# Substitutions in a nanobody against a putative molybdenum carrier protein

How does a binder grip a helix rich in alanine, whose small side chains offer little to hold? That is the problem on this putative molybdenum carrier protein from Maridesulfovibrio sp., where the site combines such a helix with a neighboring strand and several charged residues. All structures and effects described here come from computation, not experiment.

Target sequence: MTIISGGQTGVDRGALDAAIEQGIPHRGWCPKGRKAEDGIIPARYNMYETTGWQYWIRTEKNVLDSDGTLVFPGKNKSKGTSLTIRLARKHGKPLAVVSLNSPDAAETVRAWIAANNIRTLNVAGPRESGEPGISLKTRELLGSLFTIRQVRKQHFQAATSGG

Starting nanobody: QVQLVESGGGLVQAGGSLRLSCAASGSTFSSLAVGWYRQAPGKQRDFLAVIVSEDRTNYADSVKGRFTISRDNAKNTAYLQMNSLKVEDTAVYYCAAFKNMYNVMLYWGQGTQVTVSS

In silico complex, binder last:
């Protein structure tokens, strides 16, 4: 599993933080100058710059550079989130829109990832300023998925060598 | 609201076959992506197969070549044909449906027990 995002605050950053914390590979396209609403995207995030400053250019590249796109929407519609949805549909990529407030959100995401054989996951949603607290919610939900995956991988390897 | 009912589970000898059925109601069946999952005691629910259309299917590596998913839109039913069953296939089998791609609404059936004896 590899996590992709645009490096923006909010959902983007929460997804990258979850990946880093769990030792999962991450990357993504960001605008020229590593632009985000909170300034320059910190160097710890493995981001590749597009040739332009426009957010939509990196958004499309991230959709195309993934097996599927997962969107965590906020309470209000956001232009960036709506654009991501339109681009995933335009390019025929698997798309899931899942509320972080749903009690079955983690199970839904996990079931969807498996059903679509997603190995490179683009994660998108509102910026932190548009939905305060959404970065932490994203980080916690995705962290729970990666923790379970790591435990199963270690258990499987130990079981086969034990046999 | 989509409702799913599984059937066809039971006890079978290793090497045997079963066909599971998933009957759907409450939505246009042809628009659903339907999948099969299973859960053994103390384990997470694992993906087995999904059918989006007759030409669009996906299988977990662990069941490729042994399990076949299909659908009959006229009967609002999806099927899982399970061949060459092993004791390790013992689990509760769940049907799942994905209603649409914009707001993924995942619906589960109640499950059907499959027990494979040696």
């Amino acid at each position: 599993m590899t996590i992709i995002s645009g490096g923006q605050t909010g959902v983007d950053r929460g997804a990258l933080d979850a990946a880093i914390e769990q030792g999962i590979p991450h990357r993504g396209w960001c605008p020229k100058g590593r632009k985000a609403e909170d300034g320059i995207i910190p160097a710890r995030y493995n981001m590749y710059e597009t040739t332009g400053w426009q957010y939509w250019i990196r958004t499309e590249k991230n959709v195309l550079d993934s097996d599927g796109t997962l969107v965590f929407p906020g309470k209000n519609k956001s232009k960036g989130t709506s654009l991501t949805i339109r681009l995933a549909r335009k390019h025929g990529k698997p798309l899931a829109v899942v509320s972080l407030n749903s009690p079955d959100a983690a199970e839904t995401v996990r079931a969807w990832i498996a059903a679509n054989n997603i190995r490179t996951l683009n994660v998108a949603g509102p910026r932190e300023s548009g939905e305060p607290g959404i970065s932490l919610k994203t980080r916690e939900l995705l962290g729970s998925l990666f923790t379970i995956r790591q435990v199963r991988k270690q258990h499987f390897q130990a079981a086969t060598s034990g046999g | 609201q989509v409702q799913l009912v599984e059937s066809g589970g039971g006890l079978v000898q290793a090497g045997g076959s079963l066909r599971l059925s998933c009957a759907a109601s409450g939505s246009t069946f042809s628009s659903l992506a339907v999948g099969w999952y299973r859960q053994a005691p103390g384990k997470q629910r694992d993906f087995l197969a999904v059918i989006v259309s007759e030409d669009r299917t996906n299988y977990a590596d662990s069941v490729k070549g042994r399990f076949t998913i299909s659908r009959d839109n006229a009967k609002n039913t999806a099927y899982l044909q399970m061949n060459s069953l092993k004791v390790e296939d013992t689990a509760v089998y769940y049907c799942a449906a994905f209603k649409n791609m914009y707001n993924v609404m995942l619906y589960w059936g109640q499950g059907t027990q499959v027990t494979v004896s040696s």

Numbering is sequential along each chain, with no antibody scheme. Substitutions are always in the nanobody, and each variant is compared with the parent sequence, the best design up to that point.

## Phe98Trp, Asn103Leu and Leu106Arg

In CDR3, Phe98 rests on target Ala111, Trp112 and Ala115, Asn103 grazes target Val97, and Leu106 contacts target Thr108. The variant ranks far lower, and no reliable binding geometry emerges. A bulkier ring or a charge in place of leucine could each disturb the helix contacts.

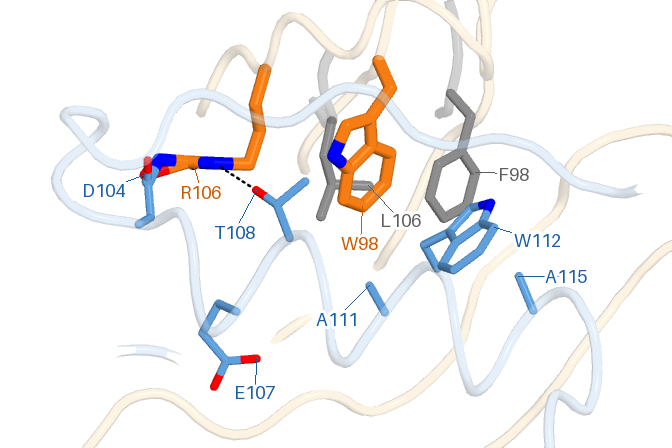
Phe98Trp and Leu106Arg near target Thr108, Ala111 and Trp112, with old side chains gray, new ones orange and target residues blue. Each close-up shows one of several predicted models, with close polar atoms joined by dashes; a bond that most other predictions lack is treated as absent in the text.

## Met101Phe and Leu106Ser

Met101 only brushes target Leu95 and Ala96, while Leu106 lies against target Thr108. The modelled interaction gets much weaker, leaving the nanobody's placement uncertain. Serine gives up most of leucine's nonpolar surface, although the new phenylalanine may also contribute.

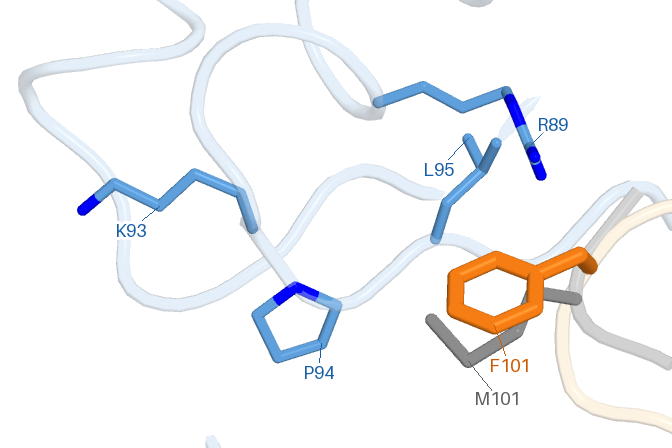
Met101Phe beside target Arg89, Pro94 and Leu95.

## Phe98Ile, Tyr102Gln and Val104Ile

Phe98 covers the target helix, Tyr102 leans on target Arg89, and Val104 touches target Ala96 while hydrogen bonding to Val97 of that strand, backbone to backbone. This combination is a far poorer predicted binder, without a dependable pose. Removing both aromatic rings may cost too much packing.

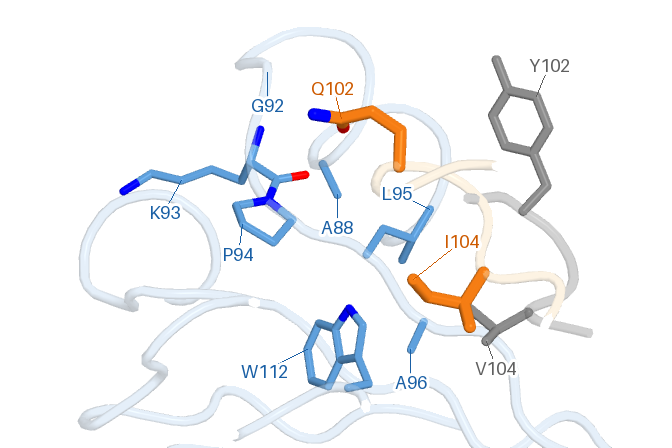
Val104Ile and Tyr102Gln near target Leu95, Ala96 and Trp112.

## Tyr102Ile, Val104Leu and Leu106Pro

The original residues meet the target at Arg89, the Ala96–Val97 stretch and Thr108, respectively. Their replacement is predicted to be strongly deleterious, and the complex has no trustworthy arrangement. All the new side chains are hydrophobic, which suggests that shape or backbone geometry matters too.

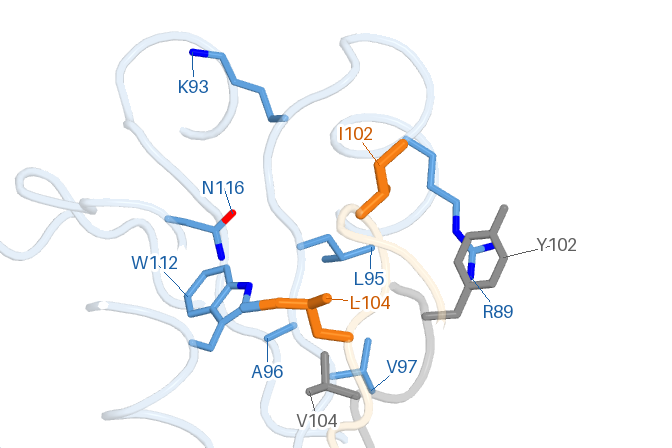
Val104Leu and Tyr102Ile near target Arg89, Ala96 and Val97.

## Val104Pro

Val104 contacts target Ala96 and pairs its backbone with target Val97. With proline here, the design ranks far higher and becomes the parent sequence.

Pro104 keeps the Ala96 contact and reaches target Thr108, but loses the hydrogen bond, consistent with proline having no backbone NH. The whole nanobody shifts. Framework Tyr37 moves its packing and hydrogen bond from target Ala111 to Glu107, and framework Phe47 settles against target Arg110 as Gln44 lets go of it. The compact, rigid ring plausibly sets CDR3 in a shape that suits this new seating.

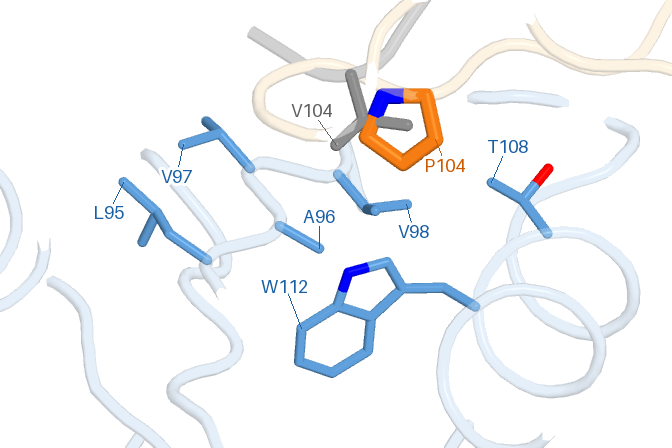
Val104Pro among target Ala96, Val97, Val98 and Thr108.

## Phe98Gly

In the new parent sequence, Phe98 lies on target Ala111 and Trp112. Glycine comes out far behind in the prediction, with no convincing docked structure. Deleting the ring probably leaves a gap over the helix and loosens the base of CDR3.

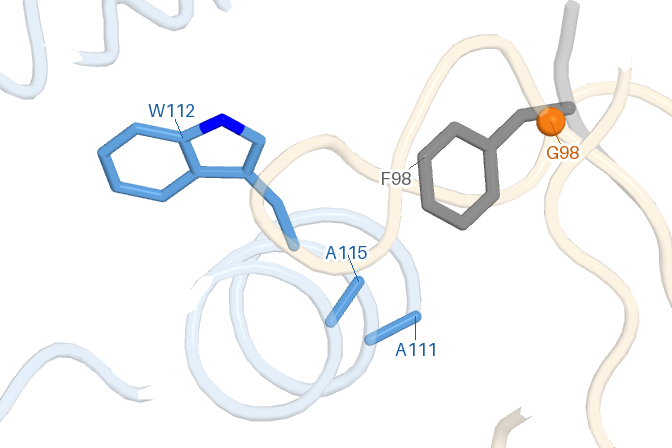
Phe98Gly by target Ala111, Trp112 and Ala115, with the variant laid onto the earlier pose.

## Val52Ile

Val52, in CDR2, sits against target Ala115. One extra carbon makes the modelled interaction much weaker. Ile52 has no lasting target contact, and the nanobody shifts, with Tyr37 returning to target Ala111 and Phe47 leaving target Arg110. There seems to be little spare room here.

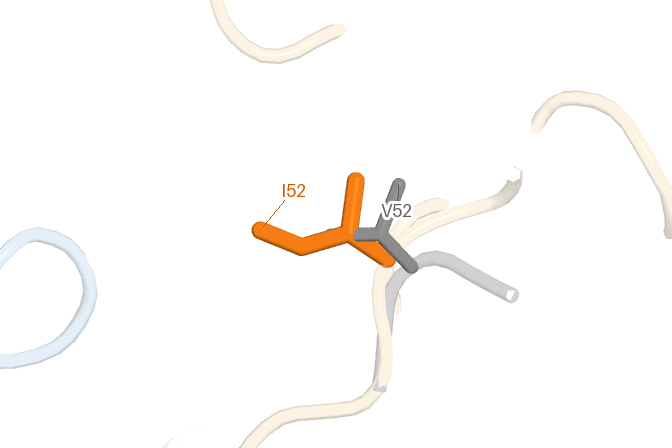
Val52Ile, with the old binder laid onto the new pose and no target residue close enough to draw.

## Ala33Val and Asn103Tyr

Ala33, in CDR1, makes no consistent contact, and Asn103 only skims target Val97. The pair is predicted to be beneficial and is carried forward. Tyr103 now packs against Val97, Val33 lightly touches target Ala115, and the binder's Met101 gains a backbone hydrogen bond to target Trp112. A ring should cover valine better than a small amide does, but the two substitutions are not tested separately.

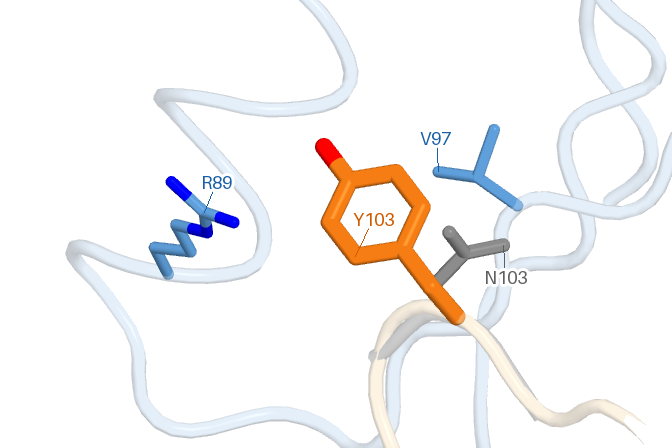
Asn103Tyr beside target Arg89 and Val97.

## Tyr102Met and Tyr103Met

Tyr102 now contacts target Arg89 and Leu95 and pairs its backbone with target Val97, against which Tyr103 packs. The double methionine variant ranks far lower. Met102 keeps the strand pairing but loses Arg89, Met103 hardly reaches Val97, and Met101's hydrogen bond disappears. Flexible thioethers apparently replace these side-chain contacts poorly.

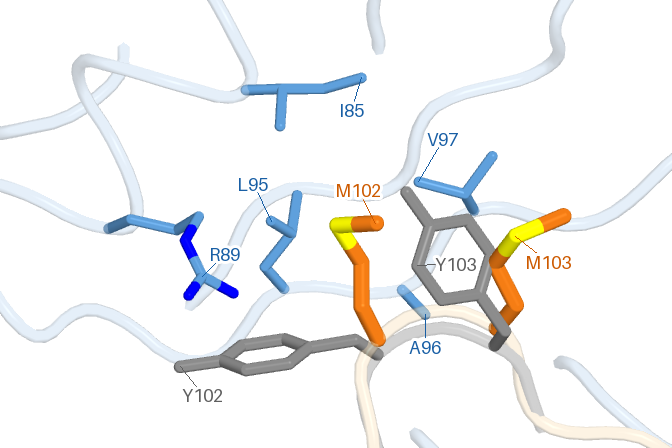
Tyr102Met and Tyr103Met near target Arg89, Leu95 and Val97.

## Val52Thr and Tyr102Glu

Val52 touches target Ala115, and Tyr102 lies along target Arg89 and Leu95. The change is predicted to be neutral, so the parent sequence stays. Threonine, close to valine in shape, retains the Ala115 contact. Glu102 preserves the packing and strand pairing and adds a salt bridge to Arg89. Gains may be offset by losses: the binder's Asn100 replaces its Arg56 in bonding to target Asn116, and Met101's bond to target Trp112 goes.

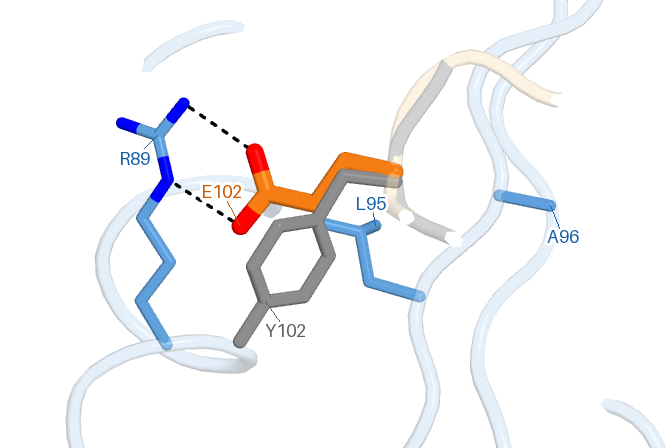
Tyr102Glu with target Arg89, Leu95 and Ala96.

## Val52Gln, Tyr103Trp and Pro104Trp

Val52 meets target Ala115, Tyr103 covers target Val97, and Pro104 nestles among target Ala96, Val98 and Thr108. The result is a much poorer predicted binder. The pose shifts, with Trp104 on Val97, Trp103 moving to target Ala96, Trp112 and Ala115, and Gln52 just grazing target Asn116. Tyr37 falls back to target Ala111. The added bulk probably cannot fit the parent's arrangement.

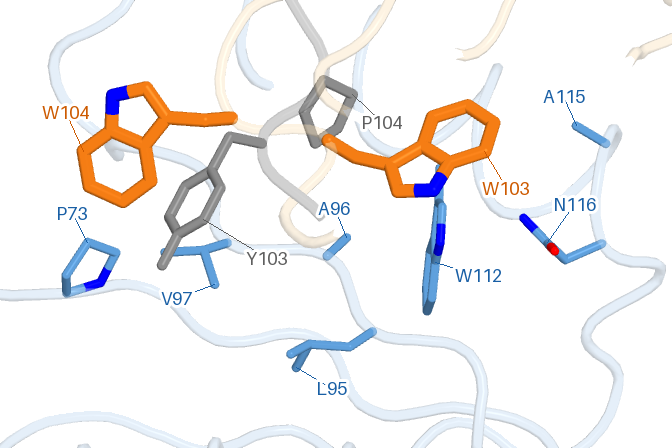
Tyr103Trp and Pro104Trp near target Ala96, Val97, Trp112 and Ala115.

## Val52Thr, Thr57Ala and Tyr102Glu

Val52 and Tyr102 contact target Ala115 and Arg89, respectively, while Thr57 has no stable partner. This variant ranks about level with the parent sequence and is not kept. Ala57 also stays out of contact. The Glu102 salt bridge forms again, perhaps balanced by the hydrogen bonds that the binder's Arg56 and Met101 lose.

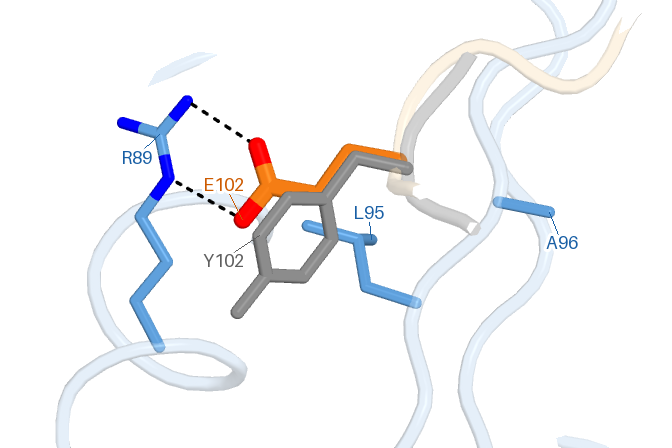
Tyr102Glu near target Arg89 and Leu95.

## Phe98His and Leu106Ile

Phe98 rests on target Ala111, and Leu106 spans target Glu107 and Thr108. The variant comes out far behind in the prediction. His98 scarcely reaches Ala111, Ile106 retains only Thr108, and framework Tyr37 loses its hold on Glu107. A smaller, polar ring and a side chain branched nearer the backbone seem to cover the helix less well.

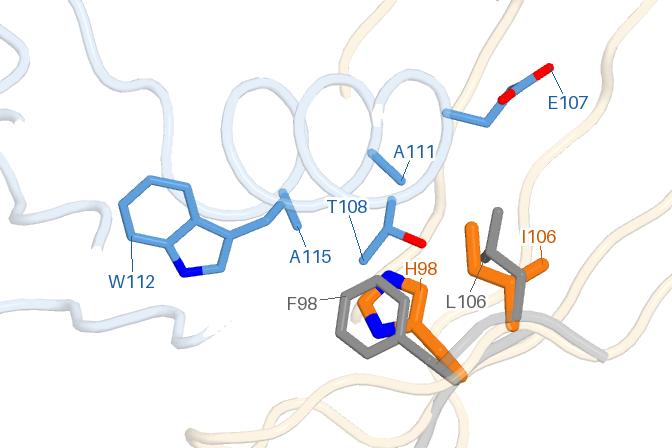
Leu106Ile and Phe98His against target Glu107, Thr108 and Ala111.

## Lys99His and Tyr102Glu

Lys99 makes no persistent contact, whereas Tyr102 touches target Arg89 and Leu95. The modelled interaction is essentially unchanged, and the parent sequence stands. His99 finds no partner either. Glu102 again pairs with Arg89, but the accompanying loss of the Arg56 and Met101 hydrogen bonds may cancel any benefit.

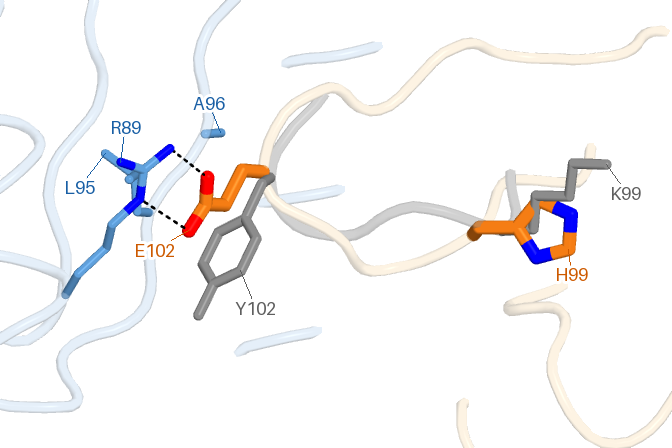
Tyr102Glu and Lys99His, with target Arg89, Leu95 and Ala96.

## Ser53Thr, Tyr102Glu and Met105Arg

Neither Ser53 nor Met105 steadily touches the target, and Tyr102 sits against target Arg89 and Leu95. This set ranks higher and becomes the parent sequence.

Thr53 remains out of contact, Arg105 brushes target Thr108, and Glu102 forms its salt bridge. This time the Arg56 and Met101 hydrogen bonds survive, which may explain the gain. Since the earlier Glu102 variants only match their parent, the salt bridge alone cannot take the credit.

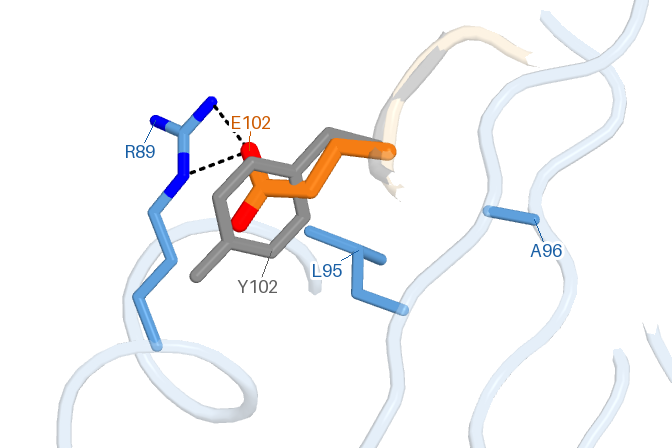
Tyr102Glu alongside target Arg89, Leu95 and Ala96.

## Asn58Gln

Asn58, in CDR2, lies on target Ala114 and hydrogen bonds to its backbone. Lengthening it is predicted to be neutral, so asparagine stays. Gln58 loses the bond but packs against both Ala114 and target Asn117, apparently an even trade.

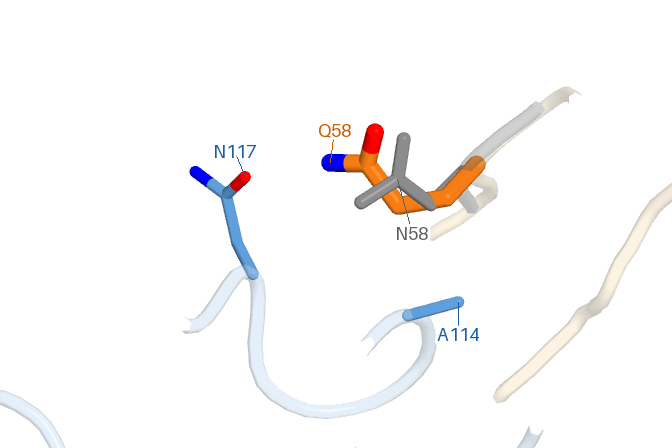
Asn58Gln beside target Ala114 and Asn117.

## Val33Leu, Phe98Tyr and Pro104Glu

Val33 skims target Ala115, Phe98 contacts target Ala111, and Pro104 fits between the target's strand and helix. The modelled interaction gets far weaker, and no pose can be trusted. Glutamate would put a charge in a largely nonpolar spot, though either of the other substitutions could also be responsible.

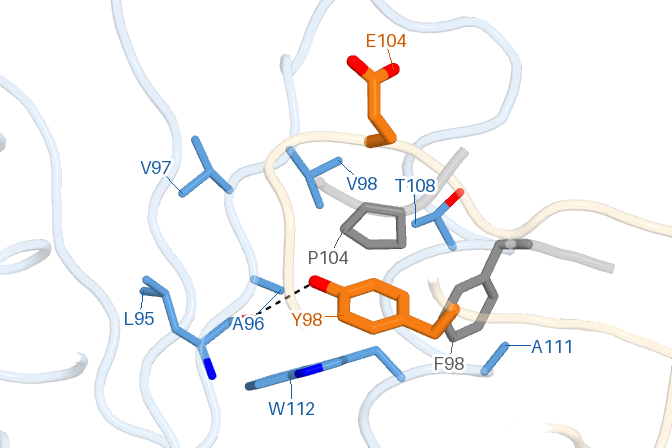
Pro104Glu and Phe98Tyr near target Ala96, Val98, Thr108 and Ala111.

## Phe98Tyr, Pro104Arg and Leu106Phe

Phe98 touches target Ala111, Pro104 contacts target Ala96, Val98 and Thr108, and Leu106 covers target Glu107 and Thr108. The variant ranks far lower, with no reliable placement. Every replacement is larger, so crowding is a plausible cause.

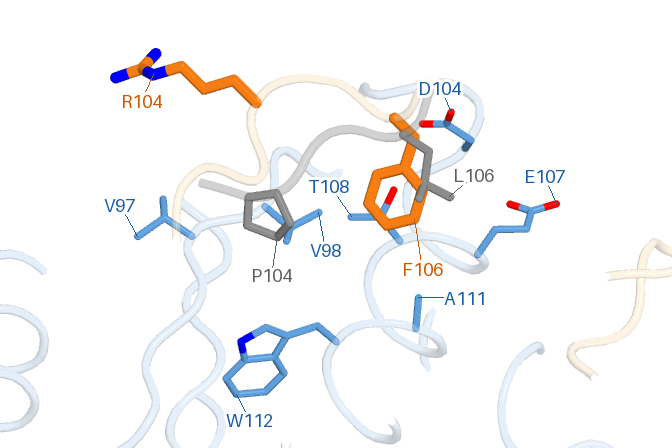
Leu106Phe and Pro104Arg near target Val98, Glu107 and Thr108, with the variant laid onto the earlier pose.

## What this target wants from a binder

The best design carries Ala33Val, Ser53Thr, Tyr102Glu, Asn103Tyr, Val104Pro and Met105Arg. It is a far better predicted binder than the starting nanobody, and its interface is modelled with confidence.

Final sequence: QVQLVESGGGLVQAGGSLRLSCAASGSTFSSLVVGWYRQAPGKQRDFLAVIVTEDRTNYADSVKGRFTISRDNAKNTAYLQMNSLKVEDTAVYYCAAFKNMEYPRLYWGQGTQVTVSS

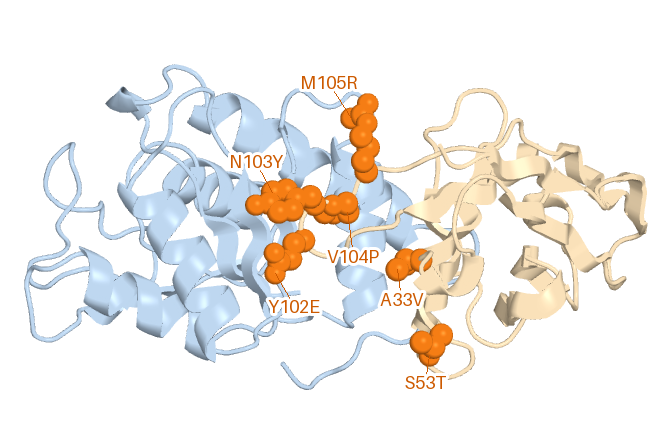
The final complex, with the target pale blue, the binder pale orange and side chains that differ from the start as orange spheres.

Along the target strand, the predictions favor compact, rigid proline at binder position 104, the only large gain traced to a single substitution. They also favor tyrosine at 103 over target Val97, and tyrosine or glutamate at 102 against target Arg89, with that residue's backbone paired to Val97.

Along the helix, they favor Phe98 over target Ala111, Leu106 over target Glu107 and Thr108, and a valine-sized side chain at 52 against target Ala115. Every variant altering 98 or 106 ranks far lower, although only Phe98Gly is tested alone. Framework Tyr37, Phe47 and Trp108 complete the packing, Arg56 adds hydrogen bonds, and either amide suits position 58.

The predictions argue against extra bulk at 52, removing the ring at 98, and combinations that put large or charged residues at 104. A close fit appears to matter more here than added hydrophobic bulk.